Editing a nanobody against a helix-turn-helix protein from Corynebacterium

The surface this nanobody covers is a patch of helices and loops, with hydrophobic side chains set among polar and charged ones. It belongs to a DNA binding protein with a helix-turn-helix domain from Corynebacterium, and the sequence used may be just one domain of that protein. All the structures and effects on binding described here come from a prediction model, not from laboratory measurements.

The target sequence: MSTEDKRRSPEPAWLLNITTDSRHAIAQRLGISHTKLNRQINGTTPLTADLVLNIAHAYKADPIRALLQAGKLTPSDMRPYSAANNALAALTNKTLLQELLRREPVEGD

The starting nanobody: EVQLVESGGGLVQTGDSLRLSCAASGSIDSSYWVAWFRQAPGKQRELVARVFPSGTLQYADFAKVRFTISRDTAKQTVYLQMSSLRPEDTAVYYCAVIDFTTAYWGQGTQVTVSS

A model of the two together, with the target as the first chain:
């Protein structure tokens, strides 16, 4: 059994909530070095918000949720938007939701 | 905090069945998804199966026919029933519980399938 396999950090929640693809598959999909990906995931180099966003976009996941889960945004950062969104949703839920869905691209997979 | 302990691994022969268990301590609500992953020697960790909070199941292609994931919420236990085992199923099997910010992992249980 490879010692590198035993020492590799487990996948973090923010990543697992986007995809369960292997790191090799993720790097291939993004067109980046799997070595650099591994270093950020393992914590050998700092995790960047750009990587989190690039992965979220590549897998059509919610980028704001991904940043929150990865610690690149805090709940305090979201407070002004959460209160406004909740109030607006309560008043115009059906219409607002329908408009937001109309604006987002249809995902093929 | 959640702690996970896998059990049920061992040495079996090709064609055998094996049931893995993952017992969770601590408070686990329906907001979590739970999963089994495996890592064979020299290979990357891969998803075997998972259960979403809705109860929806997802299986890797290699597992769709031969493996069944289930959970017993009363016992806070997740199971992986494996049948028709093959040597390529030899791996350390890990259970995981994933919430919004945290992934909890067990220590793993070894499954070895001899030809």
């Amino acid at each position: 059994m490879s010692t590198e396999d035993k020492r590799r950090s487990p996948e973090p929640a923010w990543l697992l909530n986007i995809t369960t693809d292997s790191r090799h598959a993720i790097a291939q999909r993004l067109g980046i070095s799997h070595t650099k990906l591994n270093r950020q995931i393992n914590g050998t180099t700092p995790l960047t918000a750009d990587l989190v966003l690039n992965i979220a976009h590549a897998y059509k996941a919610d980028p704001i949720r991904a940043l929150l889960q990865a610690g690149k945004l805090t709940p305090s950062d979201m407070r002004p938007y959460s209160a406004a969104n909740n109030a607006l949703a309560a008043l115009t839920n059906k219409t607002l939701l329908q408009e937001l869905l109309r604006r987002e691209p249809v995902e093929g997979d | 905090e959640v702690q996970l302990v896998e059990s049920g691994g061992g040495l079996v022969q090709t064609g055998d069945s094996l049931r893995l268990s993952c017992a969770a301590s601590g408070s686990i609500d329906s907001s979590y998804w739970v999963a089994w992953f495996r890592q064979a020697p020299g290979k990357q960790r891969e998803l075997v199966a998972r259960v979403f909070p809705s109860g929806t199941l997802q299986y890797a292609d290699f597992a769709k026919v031969r493996f069944t994931i289930s959970r017993d919420t009363a016992k806070q236990t997740v199971y992986l029933q494996m049948s028709s085992l093959r040597p390529e199923d030899t791996a350390v099997y890990y259970c995981a519980v994933i919430d919004f910010t945290t992934a909890y992992w067990g220590q793993g249980t070894q499954v070895t399938v001899s030809s």

Residues are numbered sequentially along each chain, without an antibody numbering scheme. At the start, the binder's CDR1 loop sets Trp33 against the target's Leu16 and Asn17. In CDR3, Ile98 meets the target's Ala13 and Leu16, Ala103 meets Ala13, and Phe100 reaches Arg65, Leu68 and Gln69. The framework takes part too: the binder's Phe37 and Leu47 cover the target's Thr20, while its Gln44 meets Ser22 and its Trp105 meets Pro10.

Each candidate makes one edit to the parent sequence, meaning the best design so far, and is compared with it.

What happens on changing the binder's phenylalanine 100 to tyrosine? This edit is expected to hurt. Phe100 lies against the target's Arg65, Leu68 and Gln69, with a backbone hydrogen bond to Gln69, but with tyrosine the model finds no convincing way to dock the binder. Tyrosine adds only a hydroxyl, so the site may have little room for extra bulk or polarity.

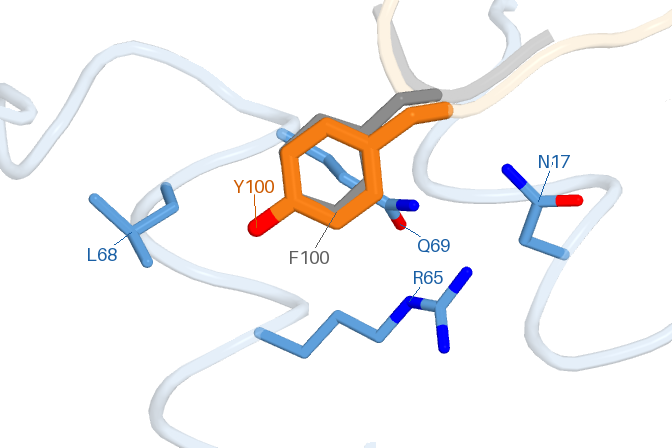
Phenylalanine 100 to tyrosine beside the target's Asn17, Arg65, Leu68 and Gln69, with the old side chain gray, the new one orange and target residues blue. Here and below, any dashes link polar atoms that lie close in one sampled model; the text follows the consensus of the predictions, so the two can differ.

How does glutamine 58 to glutamate, in CDR2, fare? It is expected to make little difference. Neither side chain keeps up a contact with the target, so the new negative charge has no obvious partner. The parent sequence stays as it is.

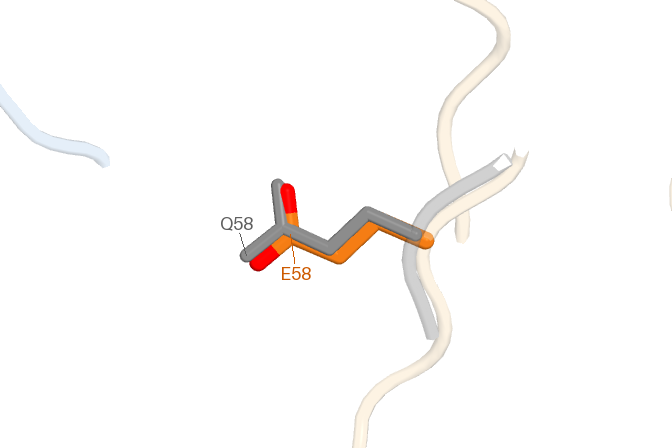
Glutamine 58 to glutamate, with no target residue close enough to draw.

What about arginine 50 to tyrosine, also in CDR2? The swap is expected to hurt binding. Arg50 only grazes the target's Leu16 and Thr20, yet replacing its long, charged chain with a ring leaves the placement of the binder uncertain. Such light contacts do not explain the loss.

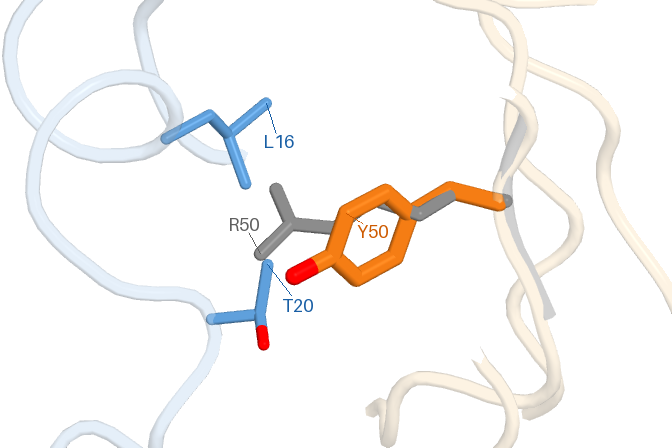
Arginine 50 to tyrosine, laid onto the parent's pose near the target's Leu16 and Thr20.

Does threonine 102 to valine, in CDR3, change anything? The predicted effect is about neutral, and the edit is not kept. Valine has nearly the shape of threonine, with a methyl in place of the hydroxyl, and both just brush the target's Ala13.

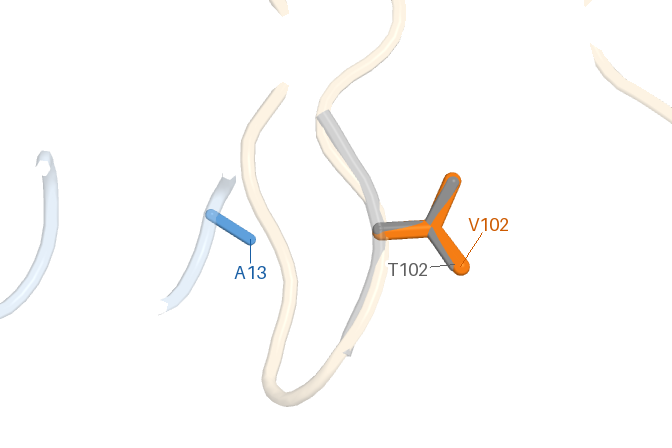
Threonine 102 to valine near the target's Ala13.

What does phenylalanine 100 to tryptophan do? Like tyrosine, it is expected to hurt. The binder no longer has a reliable modelled position, where Phe100 had sat against the target's Arg65, Leu68 and Gln69. Both replacements are larger than phenylalanine and carry a polar group, which suggests that a plain hydrocarbon ring suits this spot.

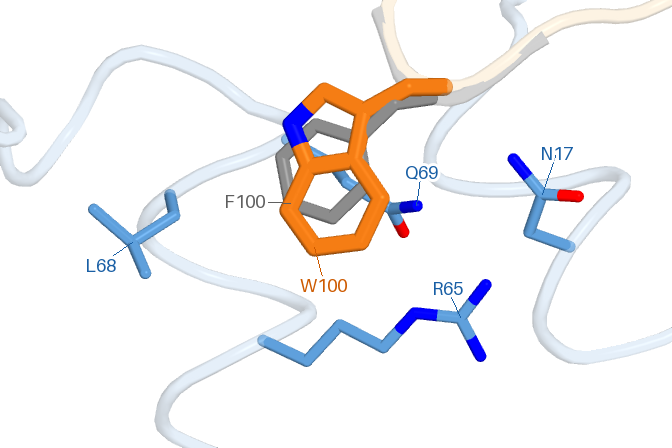
Phenylalanine 100 to tryptophan among the target's Asn17, Arg65, Leu68 and Gln69.

And alanine 103 to lysine, further along CDR3? This candidate is expected to hurt binding. The methyl group of Ala103 rests on the target's Ala13, and with lysine the model cannot settle on a complex. Two alanines in contact imply a close approach, probably too close for a long, charged chain.

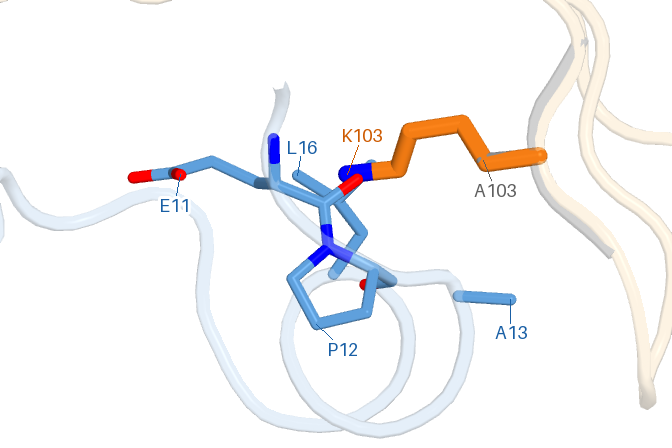
Alanine 103 to lysine, laid onto the parent's pose by the target's Glu11, Pro12, Ala13 and Leu16.

How does the binder respond to arginine 50 to glutamine? The edit is expected to hurt. In place of arginine's faint contact with the target's Leu16 and Thr20, there is no dependable docking at all. Glutamine is smaller than arginine, so excess bulk cannot be the common problem here; the lost charge or reach may be.

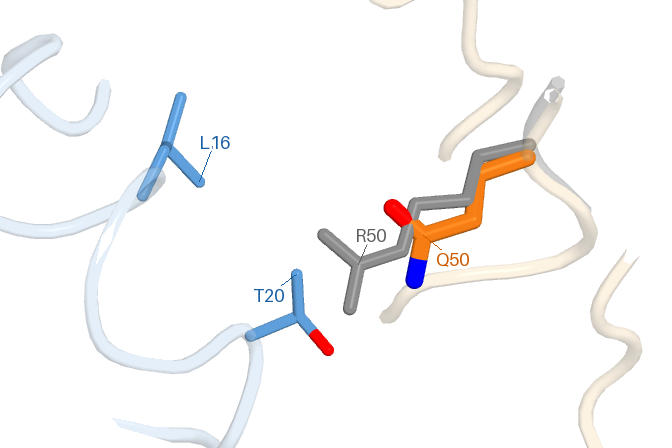
Arginine 50 to glutamine, laid onto the parent's pose near the target's Leu16 and Thr20.

What comes of alanine 103 to glutamine? It is expected to hurt too. Again the snug contact with the target's Ala13 gives way to an uncertain complex. Glutamine is neutral, so charge alone would not account for both this result and lysine's.

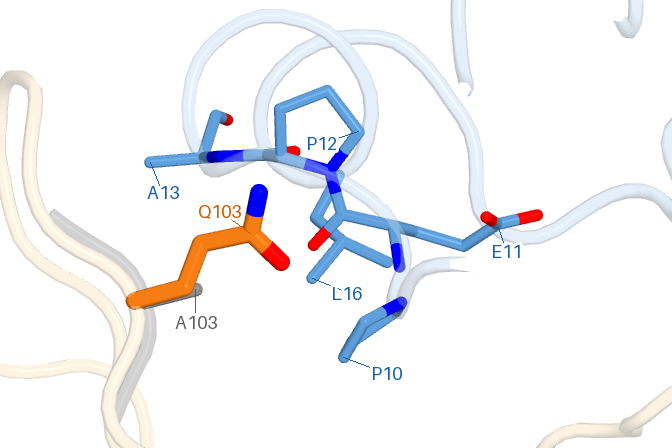
Alanine 103 to glutamine, laid onto the parent's pose by the target's Pro10, Glu11, Pro12, Ala13 and Leu16.

Where does alanine 103 to phenylalanine lead? Binding is expected to suffer. A hydrophobic ring could in principle cover the target's Ala13 as the methyl did, but no trustworthy arrangement emerges. With charged, polar and aromatic replacements all faring worse, size is the likeliest cause.

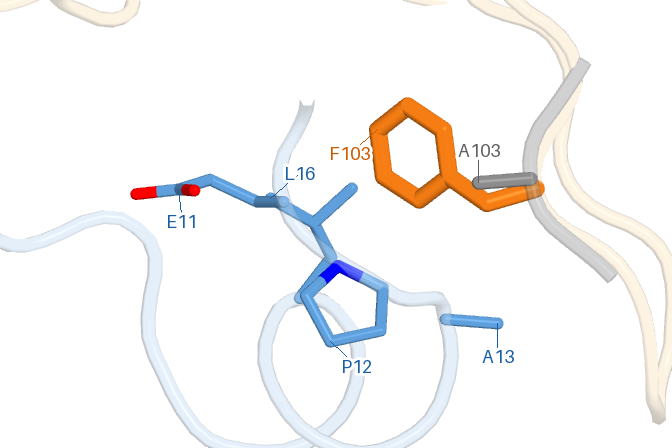
Alanine 103 to phenylalanine, laid onto the parent's pose by the target's Glu11, Pro12, Ala13 and Leu16.

What is the effect of threonine 101 to tyrosine, in CDR3? It is expected to help a great deal. Thr101 only skims the target's Ala13 and Gln69, whereas Tyr101 lies firmly against Gln69, plausibly because a broad ring offers the glutamine more surface. Elsewhere, the binder's Arg45 gains a salt bridge to the target's Glu11. This candidate becomes the parent sequence.

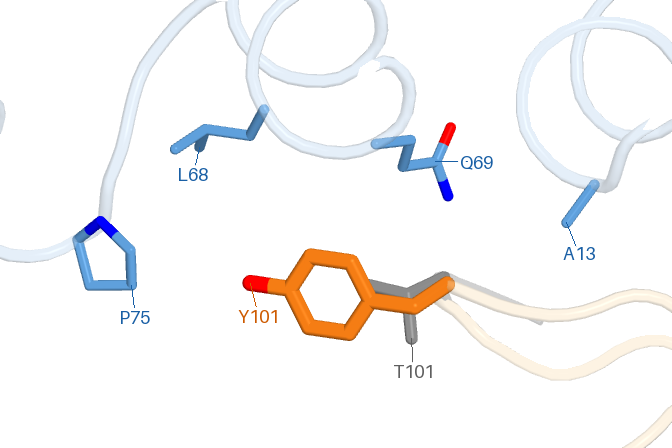
Threonine 101 to tyrosine with the target's Ala13, Leu68, Gln69 and Pro75.

What follows from isoleucine 98 to valine, in the same loop? This edit is expected to help, and it is carried forward. Ile98 touches the target's Ala13 and Leu16, while valine, one carbon smaller, keeps only Ala13 in this model. The salt bridge from the binder's Arg45 also disappears, so it seems dispensable. Lost contacts do not explain a gain, though a smaller side chain might let the loop sit more comfortably.

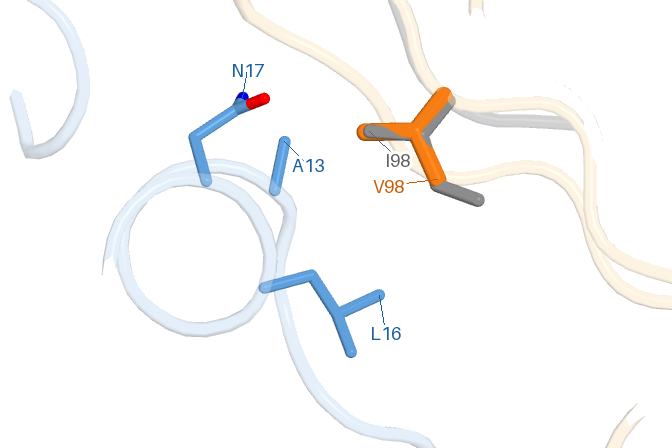
Isoleucine 98 to valine beside the target's Ala13, Leu16 and Asn17.

How does tyrosine 101 to leucine compare? It is expected to hurt badly. Leucine still rests against the target's Gln69, so simply making that contact is not enough. Since threonine also does much worse here, tyrosine's flat ring, its longer reach or both probably matter.

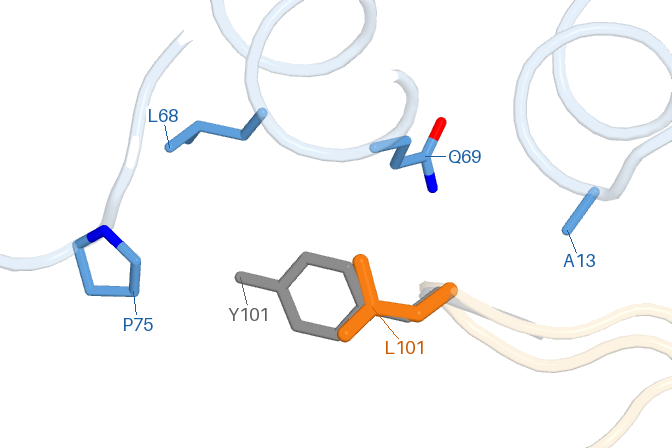
Tyrosine 101 to leucine with the target's Ala13, Leu68, Gln69 and Pro75.

What happens with aspartate 99 to threonine, also in CDR3? The change is expected to help, and it joins Tyr101 and Val98 in the parent sequence. Both residues make the same backbone hydrogen bond to the target's Asn17, so the contacts offer no explanation. Removing a negative charge, or steadying the loop with a branched side chain, could be responsible.

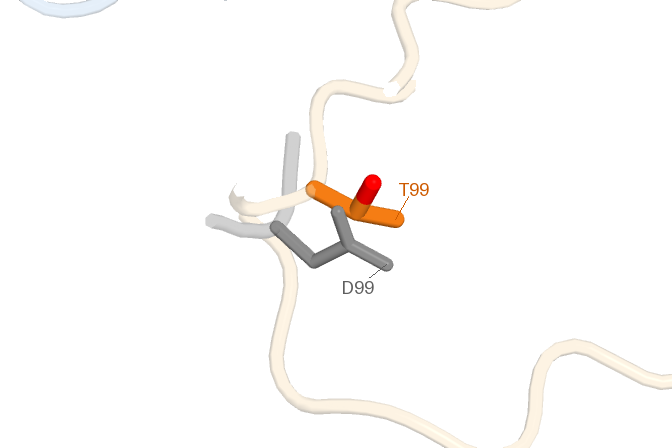
Aspartate 99 to threonine, with no target residue close enough to draw.

Does valine 34 to threonine, in CDR1, alter the outlook? It is expected neither to help nor to hurt appreciably, and it is not kept. The binder shifts on the target, but neither valine nor its more polar look-alike makes a lasting contact across the interface.

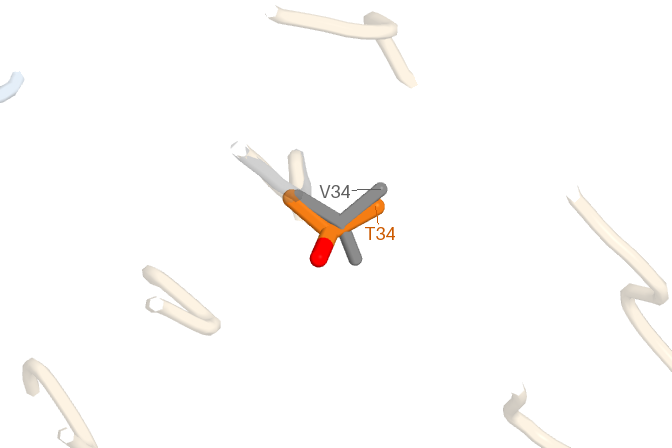
Valine 34 to threonine, with the old binder laid onto the new pose and no target residue close enough to draw.

And next door, tryptophan 33 to threonine? This one is expected to hurt severely. Trp33 covers the target's Leu16 and hydrogen bonds to Asn17, and the much smaller threonine does neither. The binder moves, and three more contacts present in the parent go: its Gln44 with the target's His24, its Val98 with Leu16, and the backbone bond from its Thr99 to Asn17. The binder's Phe37 now leans on Leu16 and its Arg50 bonds to that residue's backbone, but these evidently do not compensate. Tryptophan, with both a wide nonpolar face and a hydrogen bond donor, appears to hold the binder in register.

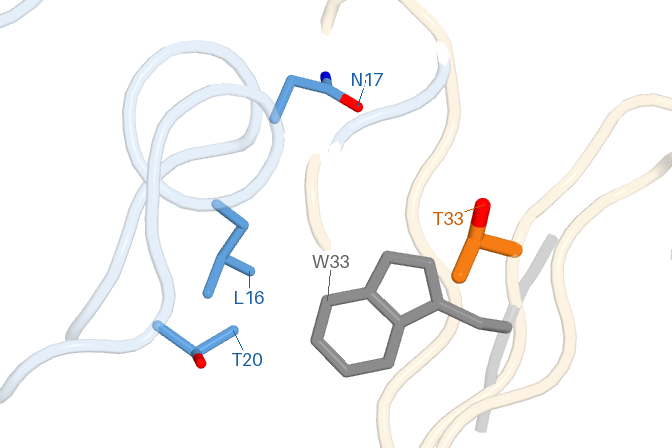
Tryptophan 33 to threonine beside the target's Leu16, Asn17 and Thr20.

What does serine 30 to glycine, in CDR1, bring? No real change in binding is expected. Neither residue engages the target steadily, and any added flexibility from glycine seems immaterial. The parent sequence keeps serine.

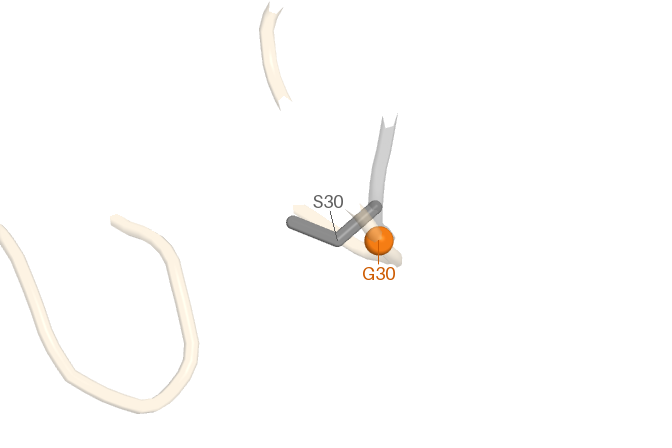
Serine 30 to glycine, with no target residue close enough to draw.

How does arginine 50 to tyrosine fare now that CDR3 has changed? It is expected to hurt, this time by a wide margin. Arg50 still makes only glancing contact with the target's Leu16 and Thr20, and tyrosine again leaves the docking unresolved. The improved loop does not rescue this edit.

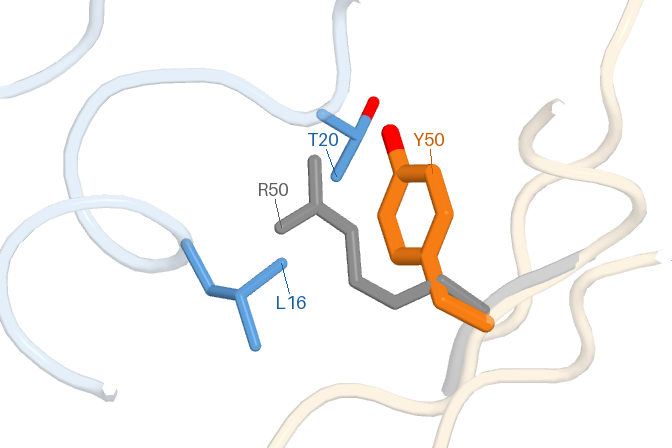
Arginine 50 to tyrosine, laid onto the current parent's pose near the target's Leu16 and Thr20.

What about arginine 50 to phenylalanine? This too is expected to hurt greatly. Arginine's light touch on the target's Leu16 and Thr20 is once more replaced by an uncertain complex, so tyrosine's hydroxyl is not the sole problem. Every replacement tried lacks arginine's positive charge and length. Those may matter to the interface or to the binder's own structure, but the contacts cannot say which.

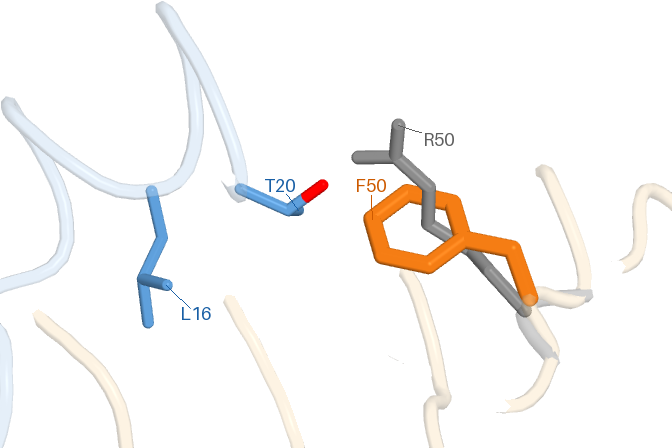
Arginine 50 to phenylalanine, laid onto the parent's pose near the target's Leu16 and Thr20.

The best design overall carries three CDR3 edits: isoleucine 98 to valine, aspartate 99 to threonine and threonine 101 to tyrosine. It is predicted to be far better than the starting nanobody, and its interface is modelled with confidence.

The final sequence: EVQLVESGGGLVQTGDSLRLSCAASGSIDSSYWVAWFRQAPGKQRELVARVFPSGTLQYADFAKVRFTISRDTAKQTVYLQMSSLRPEDTAVYYCAVVTFYTAYWGQGTQVTVSS

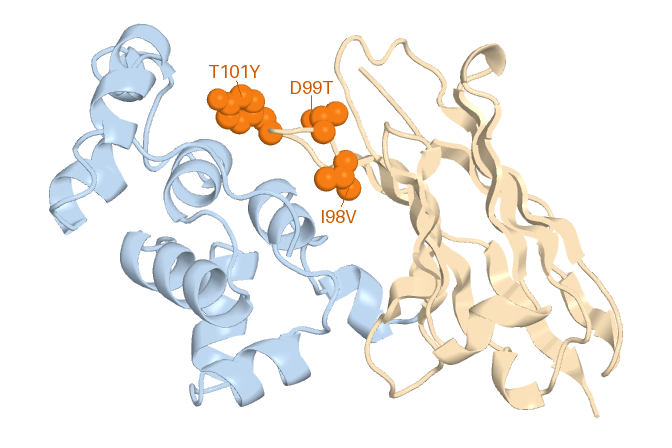
The whole final complex, with the target pale blue, the binder pale orange and the side chains that differ from the start as orange spheres.

What, then, does this target want from a binder? The predictions favor aromatic side chains at three binder positions: Trp33 to cover the target's Leu16 and bond to Asn17, Phe100 against Arg65, Leu68 and Gln69, and Tyr101 alongside Gln69. Around the target's Ala13 they favor compact residues, with Val98 also touching Leu16 and Ala103 also touching Pro12 in the final model. At binder position 99, where the backbone bonds to the target's Asn17, they prefer threonine to aspartate.

The framework completes the modelled interface, although these contacts are not tested by edits. The binder's Phe37 and Leu47 cover the target's Thr20, its Gln44 meets Ser22 and hydrogen bonds to His24, and its Trp105 lies over Pro10, Glu11 and Leu16, with a bond to the Glu11 backbone.

On the binder, the predictions argue against enlarging Ala103 or Phe100, trading Trp33 or Tyr101 for a smaller, nonaromatic residue, or replacing Arg50, however slight its contacts look. Positions 30, 34, 58 and 102 each tolerate the modest edit tried, with no predicted gain.